The target was a coil-containing protein from spiders of the family Nephilidae, possibly a single domain of it. The site was a helical surface on which exposed hydrophobic side chains lay among charged ones, and the binder was a nanobody of 113 residues. All structures were computed, and each outcome, whether stronger, weaker or unchanged binding, was a computational prediction rather than a measurement.

Target sequence: MSTTEKPYILKRKQTTLRAAITKLSTKLNDPNSTQADIEFNTERLQIKLNELNLADDEIHDLLNDQEYSEDIIECEKYSENAHLQLFNSKLES

Starting nanobody, numbered sequentially rather than by an antibody scheme: QVQLQESGGGLVQPGGSLRLSCAASGTPLDNNLLGWYRQAPGKERELVASITRDDNTFYAESVEGRFTISRDNVKNTLYLQMNSLKPEDTAMYYCRDFTTKSWGQGTQVTVSS

Structure prediction before any mutation:
Amino acid sequence: MSTTEKPYILKRKQTTLRAAITKLSTKLNDPNSTQADIEFNTERLQIKLNELNLADDEIHDLLNDQEYSEDIIECEKYSENAHLQLFNSKLES
Amino acid sequence: QVQLQESGGGLVQPGGSLRLSCAASGTPLDNNLLGWYRQAPGKERELVASITRDDNTFYAESVEGRFTISRDNVKNTLYLQMNSLKPEDTAMYYCRDFTTKSWGQGTQVTVSS
């Protein structure tokens, strides 16, 4: 098995986690959410963000310097958005 | 007064199974948002599994495929079935009712040979 197949598998996992985070963020922005809904979905978002950070780390270990520089920009976008959402949801609760 | 009481913890060998129970009084669980947390020594309490009012389940990756959260509305009890236990599952396990903002007092699970 080549090392190029492992980055593909990790990239699918990353994409799935990013989609889950986007879906949870949408639920947290729903103005009809109760405080229980906000806490409940905030905890789920935290778990998925932790899993995404681990997947990102595994991907970074497989990249050369140029690939790494390009990938970190995209990873920072998702991380910053998720952390902002977590911060805002804790203020609202 | 809502009260949650966990039970079913204990000492078990790696590969073993336990079923945790969380019996509730003062609230029916059938429409509540519920979860199980765990806290290992020196670590923060973390969400392990949760279940919606419509019985949609959620699991942390570290336990998915091994743990199953469920609710028995007749017995007013939340369960966590834990299979294929590993030493890293050793922790105090807590029941959380998000709807009433209630915690149980915890039950210890220890996985060691």

In the starting model, the binder's Leu33, Ser50, Thr52 and Phe98 surrounded the target's Phe40, while Leu47 and Phe58 lay against the target's Arg44 and Ile47. Salt bridges joined binder Arg96 to target Glu39 and binder Glu61 to target Lys13, and binder Tyr37 hydrogen-bonded to target Glu43. Mutated residues below always belong to the binder, and each design was built on and compared with the best so far, the incumbent.

The first design, with valine in place of Phe98, was disfavored by the calculation. This CDR3 ring had rested against the target's Glu39, Phe40 and Glu43, and the mutant could not be placed reliably. Valine was probably too short to cover the same surface.

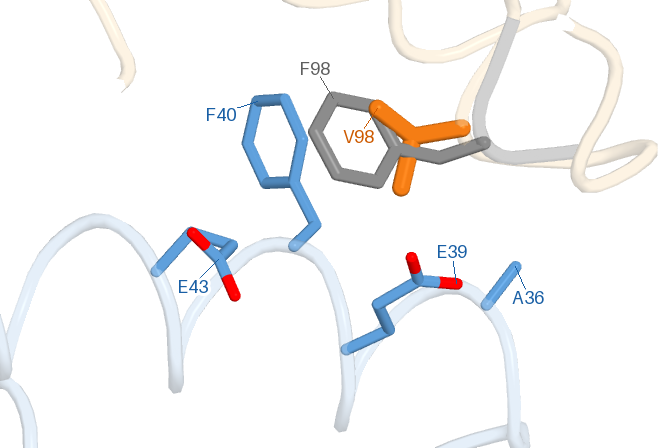
Valine in place of Phe98, overlaid on the incumbent's pose near target Glu39, Phe40 and Glu43, with the old side chain gray, the new one orange and target residues blue. Dashes in these pictures mark polar contacts in a single prediction; some don't hold up in repeat predictions, and the text doesn't count them.

Asparagine in place of Phe58 left predicted affinity about level. The CDR2 phenylalanine had touched the target's Arg44, Ile47 and Lys48, whereas asparagine kept only Arg44. The ring was apparently dispensable, but with no gain the starting design remained the incumbent.

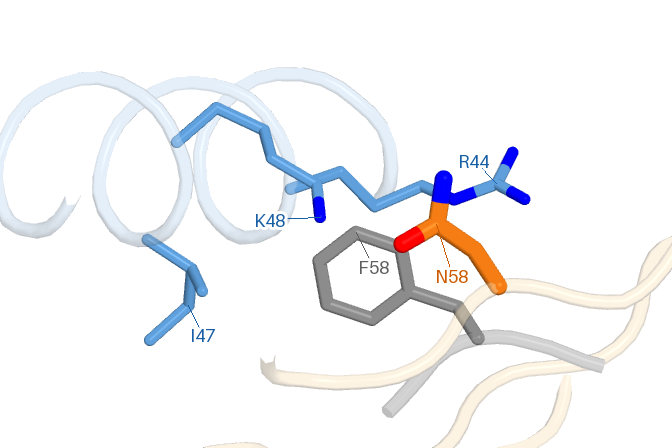
Asparagine in place of Phe58, beside target Arg44, Ile47 and Lys48.

With isoleucine in place of Leu33, predicted affinity fell. Leucine, in CDR1, had nestled against the target's Ala36, Asp37 and Phe40, and its isomer gave no dependable pose. Isoleucine branches closer to the backbone, so shape seemed to matter here as well as hydrophobicity.

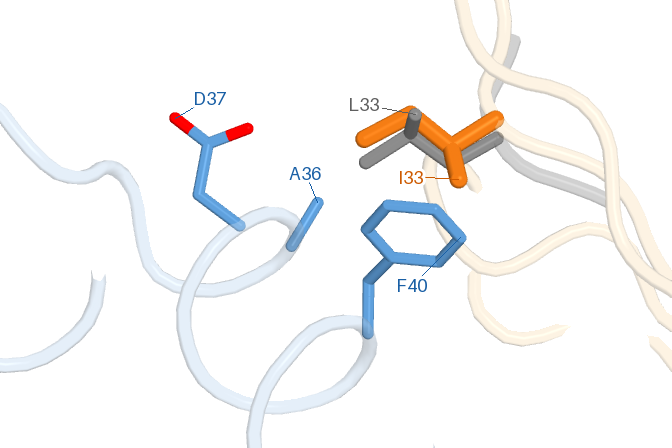
Isoleucine in place of Leu33, near target Ala36, Asp37 and Phe40.

Alanine in place of Thr99 underperformed in silico. The CDR3 threonine had only grazed the target's Ala36, yet the mutant's position became uncertain. So light a contact did not explain the loss.

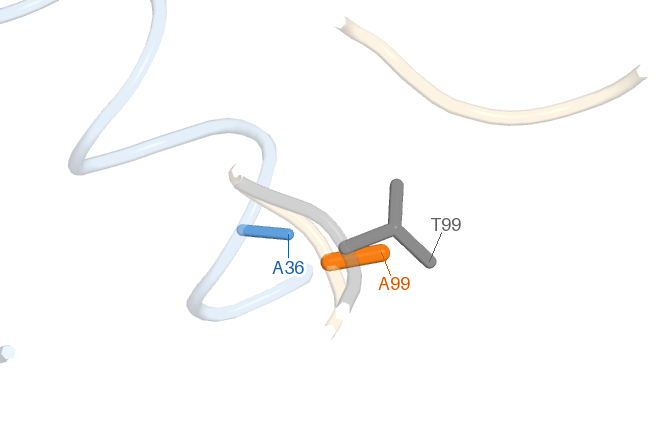
Alanine in place of Thr99, overlaid on the incumbent's pose near target Ala36.

Aspartate in place of Arg53 made no appreciable difference to the calculation and was not kept. Neither side chain at this CDR2 position held a steady contact with the target, which may be why reversing the charge was tolerated.

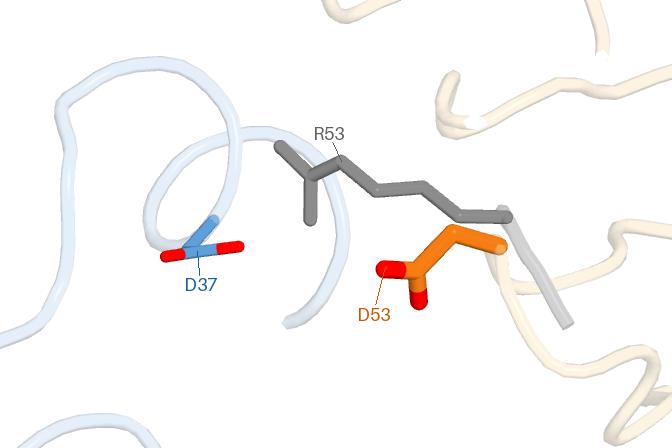
Aspartate in place of Arg53, with target Asp37.

A design combining isoleucine in place of Leu33 with asparagine in place of Phe98 was expected to be a weaker binder. Both original residues had flanked the target's Phe40, and no convincing complex emerged. Since the isoleucine was unfavorable alone, asparagine's own effect could not be read.

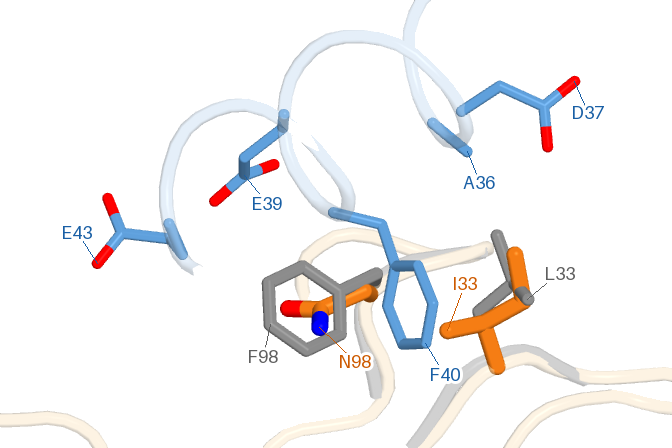
Isoleucine in place of Leu33 and asparagine in place of Phe98, overlaid on the incumbent's pose around target Phe40.

Isoleucine in place of Thr52 lowered predicted affinity. The CDR2 threonine had lain against the target's Phe40, and the mutant had no well-defined binding position. A larger side chain may have crowded the ring, or the hydroxyl may have supported the loop.

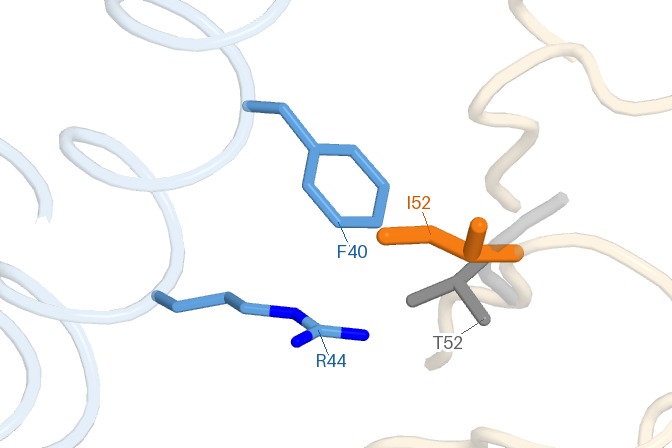
Isoleucine in place of Thr52, overlaid on the incumbent's pose near target Phe40 and Arg44.

Asparagine in place of Leu33, together with tyrosine in place of Phe58, was disfavored by the calculation. The mutations added polarity both beside the target's Phe40 and beside its Ile47, and the complex could not be modelled with assurance. This design alone could not apportion the loss.

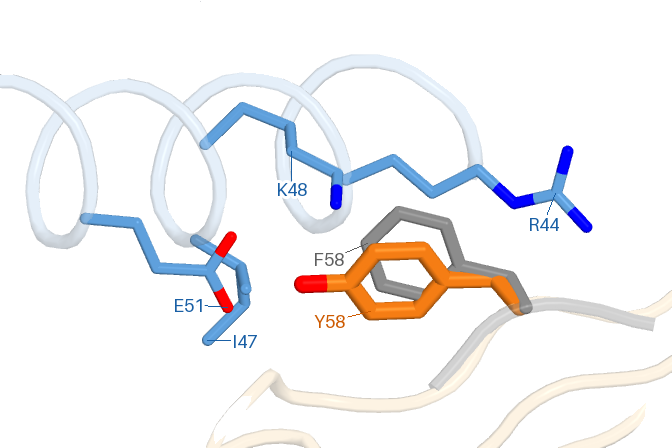
Tyrosine in place of Phe58, overlaid on the incumbent's pose near target Arg44, Ile47, Lys48 and Glu51.

Leucine in place of Arg53 underperformed in silico and left the pose in doubt. Arginine had made no persistent target contact, so no lost interaction accounted for this. Given that aspartate had been tolerated, the position perhaps preferred a polar residue.

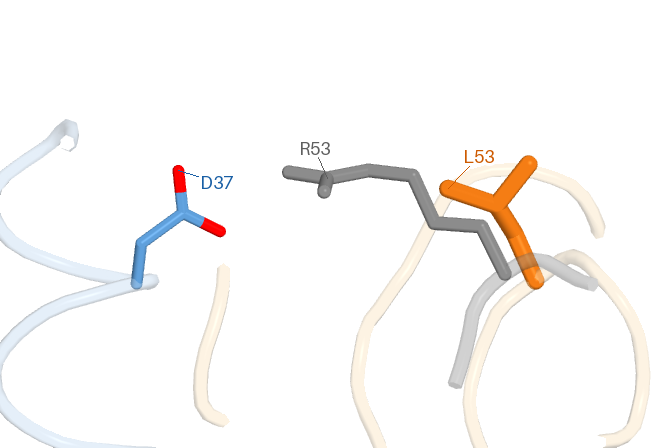
Leucine in place of Arg53, overlaid on the incumbent's pose near target Asp37.

Predicted affinity also fell with asparagine in place of Leu33 alone, and again no reliable pose was found. An amide is probably a poor substitute for leucine against the target's Ala36 and Phe40. This mutation could thus account for the earlier loss alongside Tyr58, leaving the tyrosine unjudged.

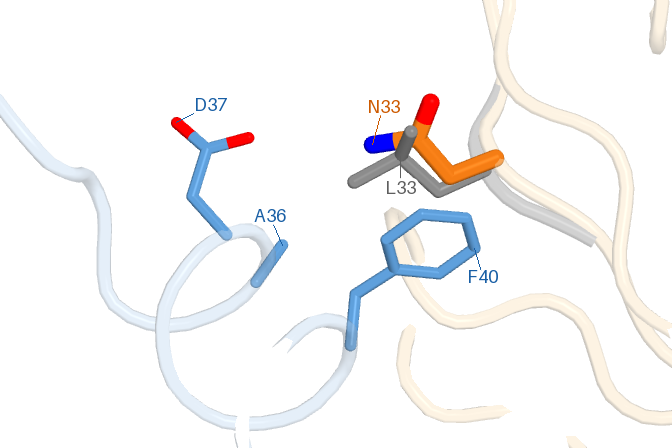
Asparagine in place of Leu33, overlaid on the incumbent's pose near target Ala36, Asp37 and Phe40.

Tyrosine in place of Leu33, paired with glycine in place of Asn56, was expected to bind more weakly. Asn56, in CDR2, had merely brushed the target's Arg44, while Leu33 had fitted against its Phe40. The uncertain pose that followed could reflect tyrosine's bulk, glycine's flexibility or both.

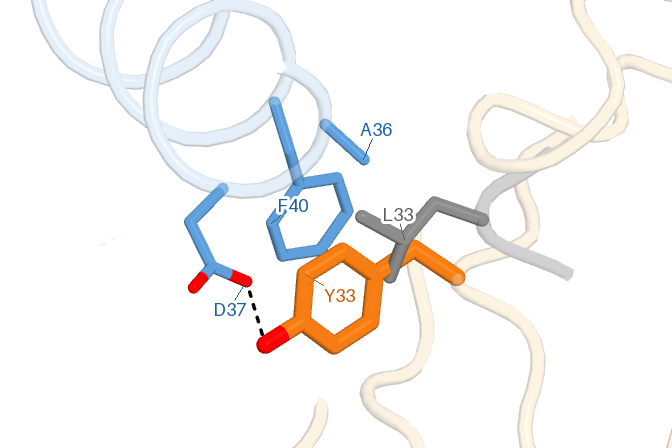
Tyrosine in place of Leu33, near target Ala36, Asp37 and Phe40.

The calculation disfavored arginine in place of Leu33 combined with glutamine in place of Arg96, and yielded no trustworthy complex. One mutation put a charge beside the target's Phe40, and the other removed the charge that had paired CDR3 with the target's Glu39. Either could have been responsible.

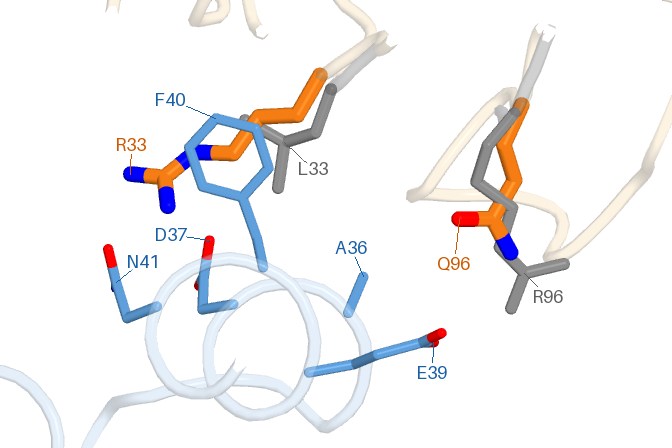
Arginine in place of Leu33 and glutamine in place of Arg96, overlaid on the incumbent's pose near target Asp37, Glu39 and Phe40.

With aspartate in place of Thr99, predicted affinity rose sharply, and this design became the incumbent. Aspartate only grazed the target's Ala36, as threonine had, and the hydrogen bond from binder Ser50 to target Arg44 disappeared, so the contacts did not explain the gain. Taken with the alanine result, it suggested that a polar side chain here might help shape CDR3.

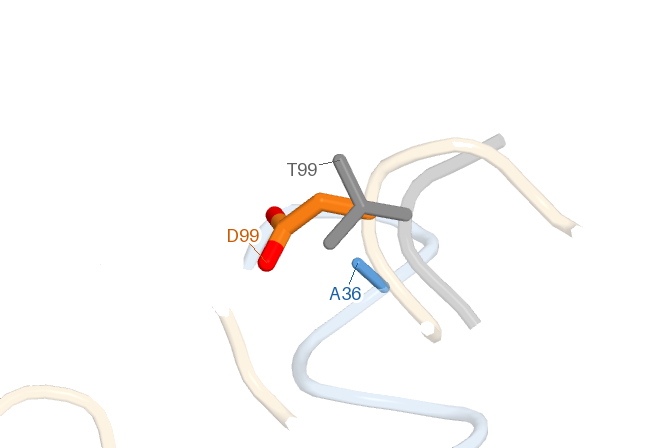
Aspartate in place of Thr99, beside target Ala36.

Arginine in place of Lys101 performed about as well as the incumbent in silico. The CDR3 lysine had lightly touched the target's Gln35 and Glu39. Arginine formed a salt bridge with Glu39, and binder Leu47 gained contact with target Ile47. An exposed ion pair often adds little because water competes for both charges, and the mutation was not retained.

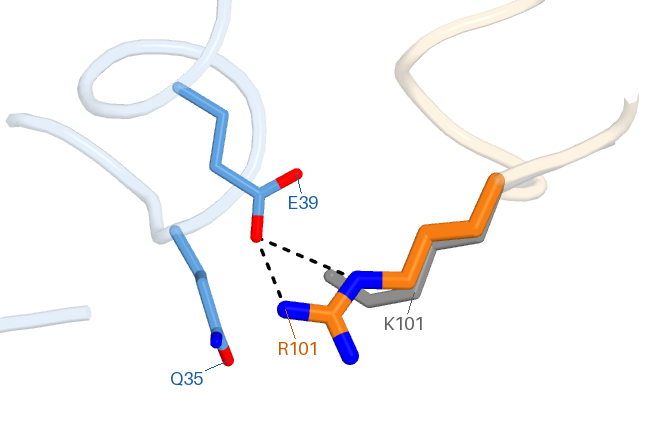
Arginine in place of Lys101, beside target Gln35 and Glu39.

Glutamate in place of Asn56, together with phenylalanine in place of Tyr59, outperformed the incumbent in silico, and both were carried forward. Asn56 had no steady partner in the incumbent, whereas glutamate just reached the target's Lys27. Residue 59, also in CDR2, kept its backbone hydrogen bond to the target's Lys48. Charge attraction was a plausible cause, but neither mutation was tested alone.

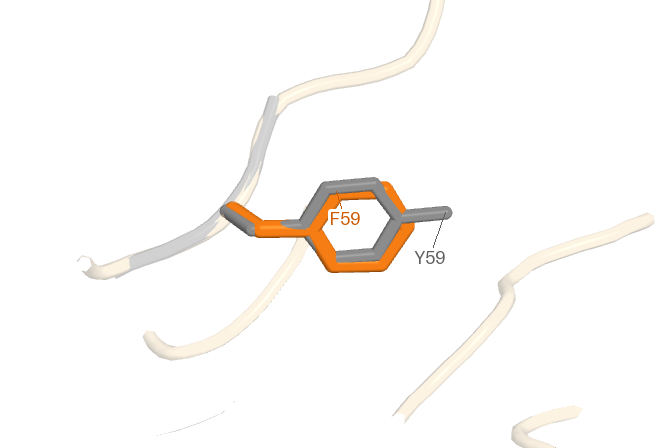
Phenylalanine in place of Tyr59, with no target residue close enough to be drawn.

A design with tyrosine in place of Leu33 and valine in place of Phe98 was expected to be a much weaker binder. It replaced side chains that had cradled the target's Phe40, and no credible pose remained. The accumulated gains did not offset this, although each mutation's share was unknown.

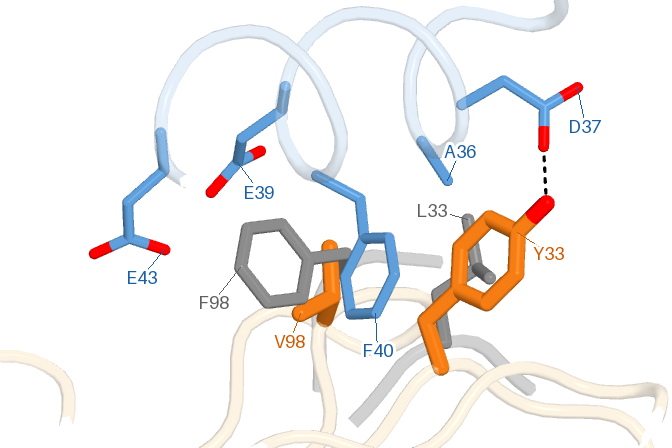
Tyrosine in place of Leu33 and valine in place of Phe98, around target Ala36, Asp37, Glu39, Phe40 and Glu43.

Leucine in place of Phe58 was favored by the calculation and gave a new incumbent. It kept the contacts with the target's Arg44 and Lys48 and exchanged Ile47 for Leu24. Binder Ser50 also settled against Arg44 and regained its hydrogen bond. Since asparagine had been neutral, albeit in an earlier background, the benefit probably came from a side chain both smaller than the ring and hydrophobic.

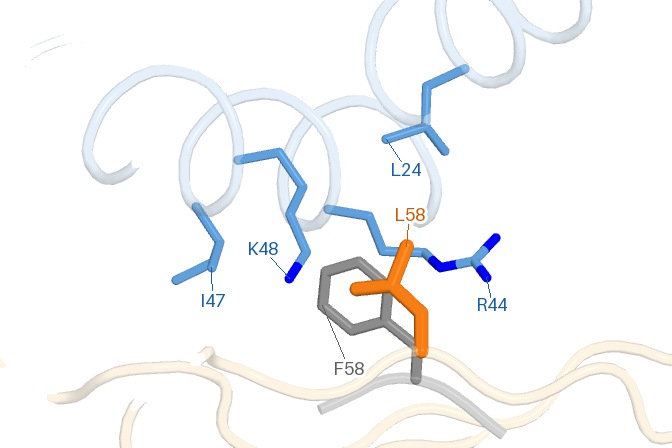
Leucine in place of Phe58, among target Leu24, Arg44, Ile47 and Lys48.

Predicted affinity fell with glutamate in place of Phe98. Glutamate still touched the target's Phe40 but lost the ring's packing with Glu39 and Glu43, and brought a like charge close to Glu43. Binder Tyr37 moved against Glu43, while Leu47 lost contact with Glu43 and Arg44, and Ser50 its packing with Arg44. As with valine, reduced coverage was a likely cause, here compounded by repulsion.

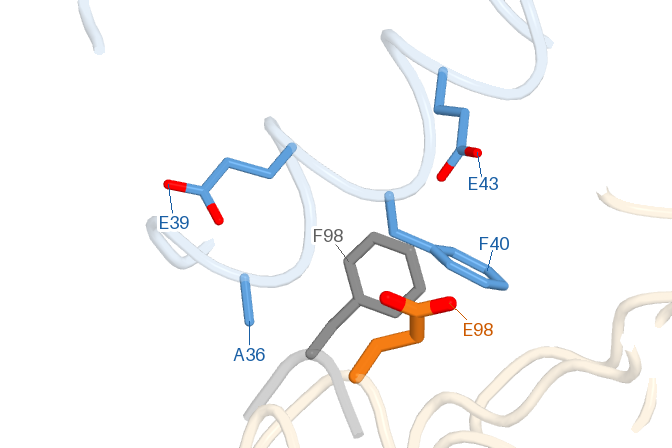
Glutamate in place of Phe98, near target Glu39, Phe40 and Glu43.

Aspartate in place of Arg53, tried on the current incumbent, underperformed in silico. Arginine by now formed a salt bridge with the target's Asp37, which aspartate could not replace. Packing of binder Ser50 with target Arg44 and of binder Phe98 with target Glu43 was also lost. The once neutral mutation had apparently become costly because the residue had acquired a partner.

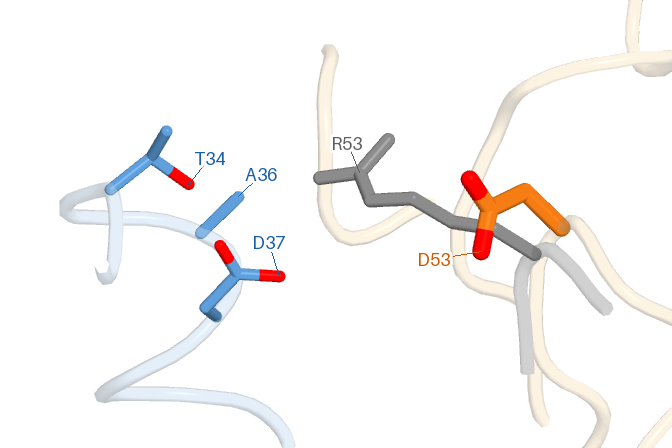
Aspartate in place of Arg53, near target Thr34, Ala36 and Asp37.

The best design overall therefore carried Glu56, Leu58, Phe59 and Asp99. It was expected to be a far stronger binder than the start, although its modelled interface was only moderately certain. In that model, Glu56 formed salt bridges with the target's Lys23 and Lys27.

Final sequence: QVQLQESGGGLVQPGGSLRLSCAASGTPLDNNLLGWYRQAPGKERELVASITRDDETLFAESVEGRFTISRDNVKNTLYLQMNSLKPEDTAMYYCRDFDTKSWGQGTQVTVSS

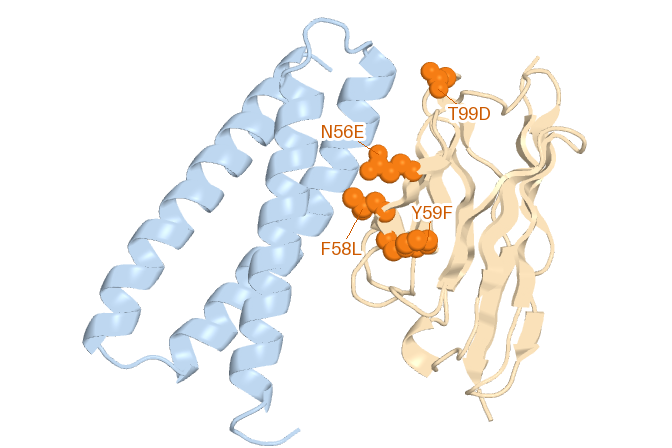
The whole final complex, with the target pale blue, the binder pale orange and side chains that differ from the start as orange spheres.

For this target, the predictions favored a close fit around its Phe40, supplied by binder Leu33, Phe98 and the small hydroxyl-bearing Ser50 and Thr52. Beside that core, they favored leucine at 58, reaching target Leu24, with framework Leu47 and Tyr37 still lying along the helix. Around it, the best model matched charges: binder Arg53 and Arg96 faced target Asp37 and Glu39, while binder Glu56 and Glu61 faced target lysines. Aspartate at 99 was strongly preferred, for reasons the contacts did not reveal. The calculations argued against replacing Leu33, even with its isomer, against a small or acidic residue at 98, and against isoleucine at 52, alanine at 99 or removing the positive charge at 53 once it had a partner.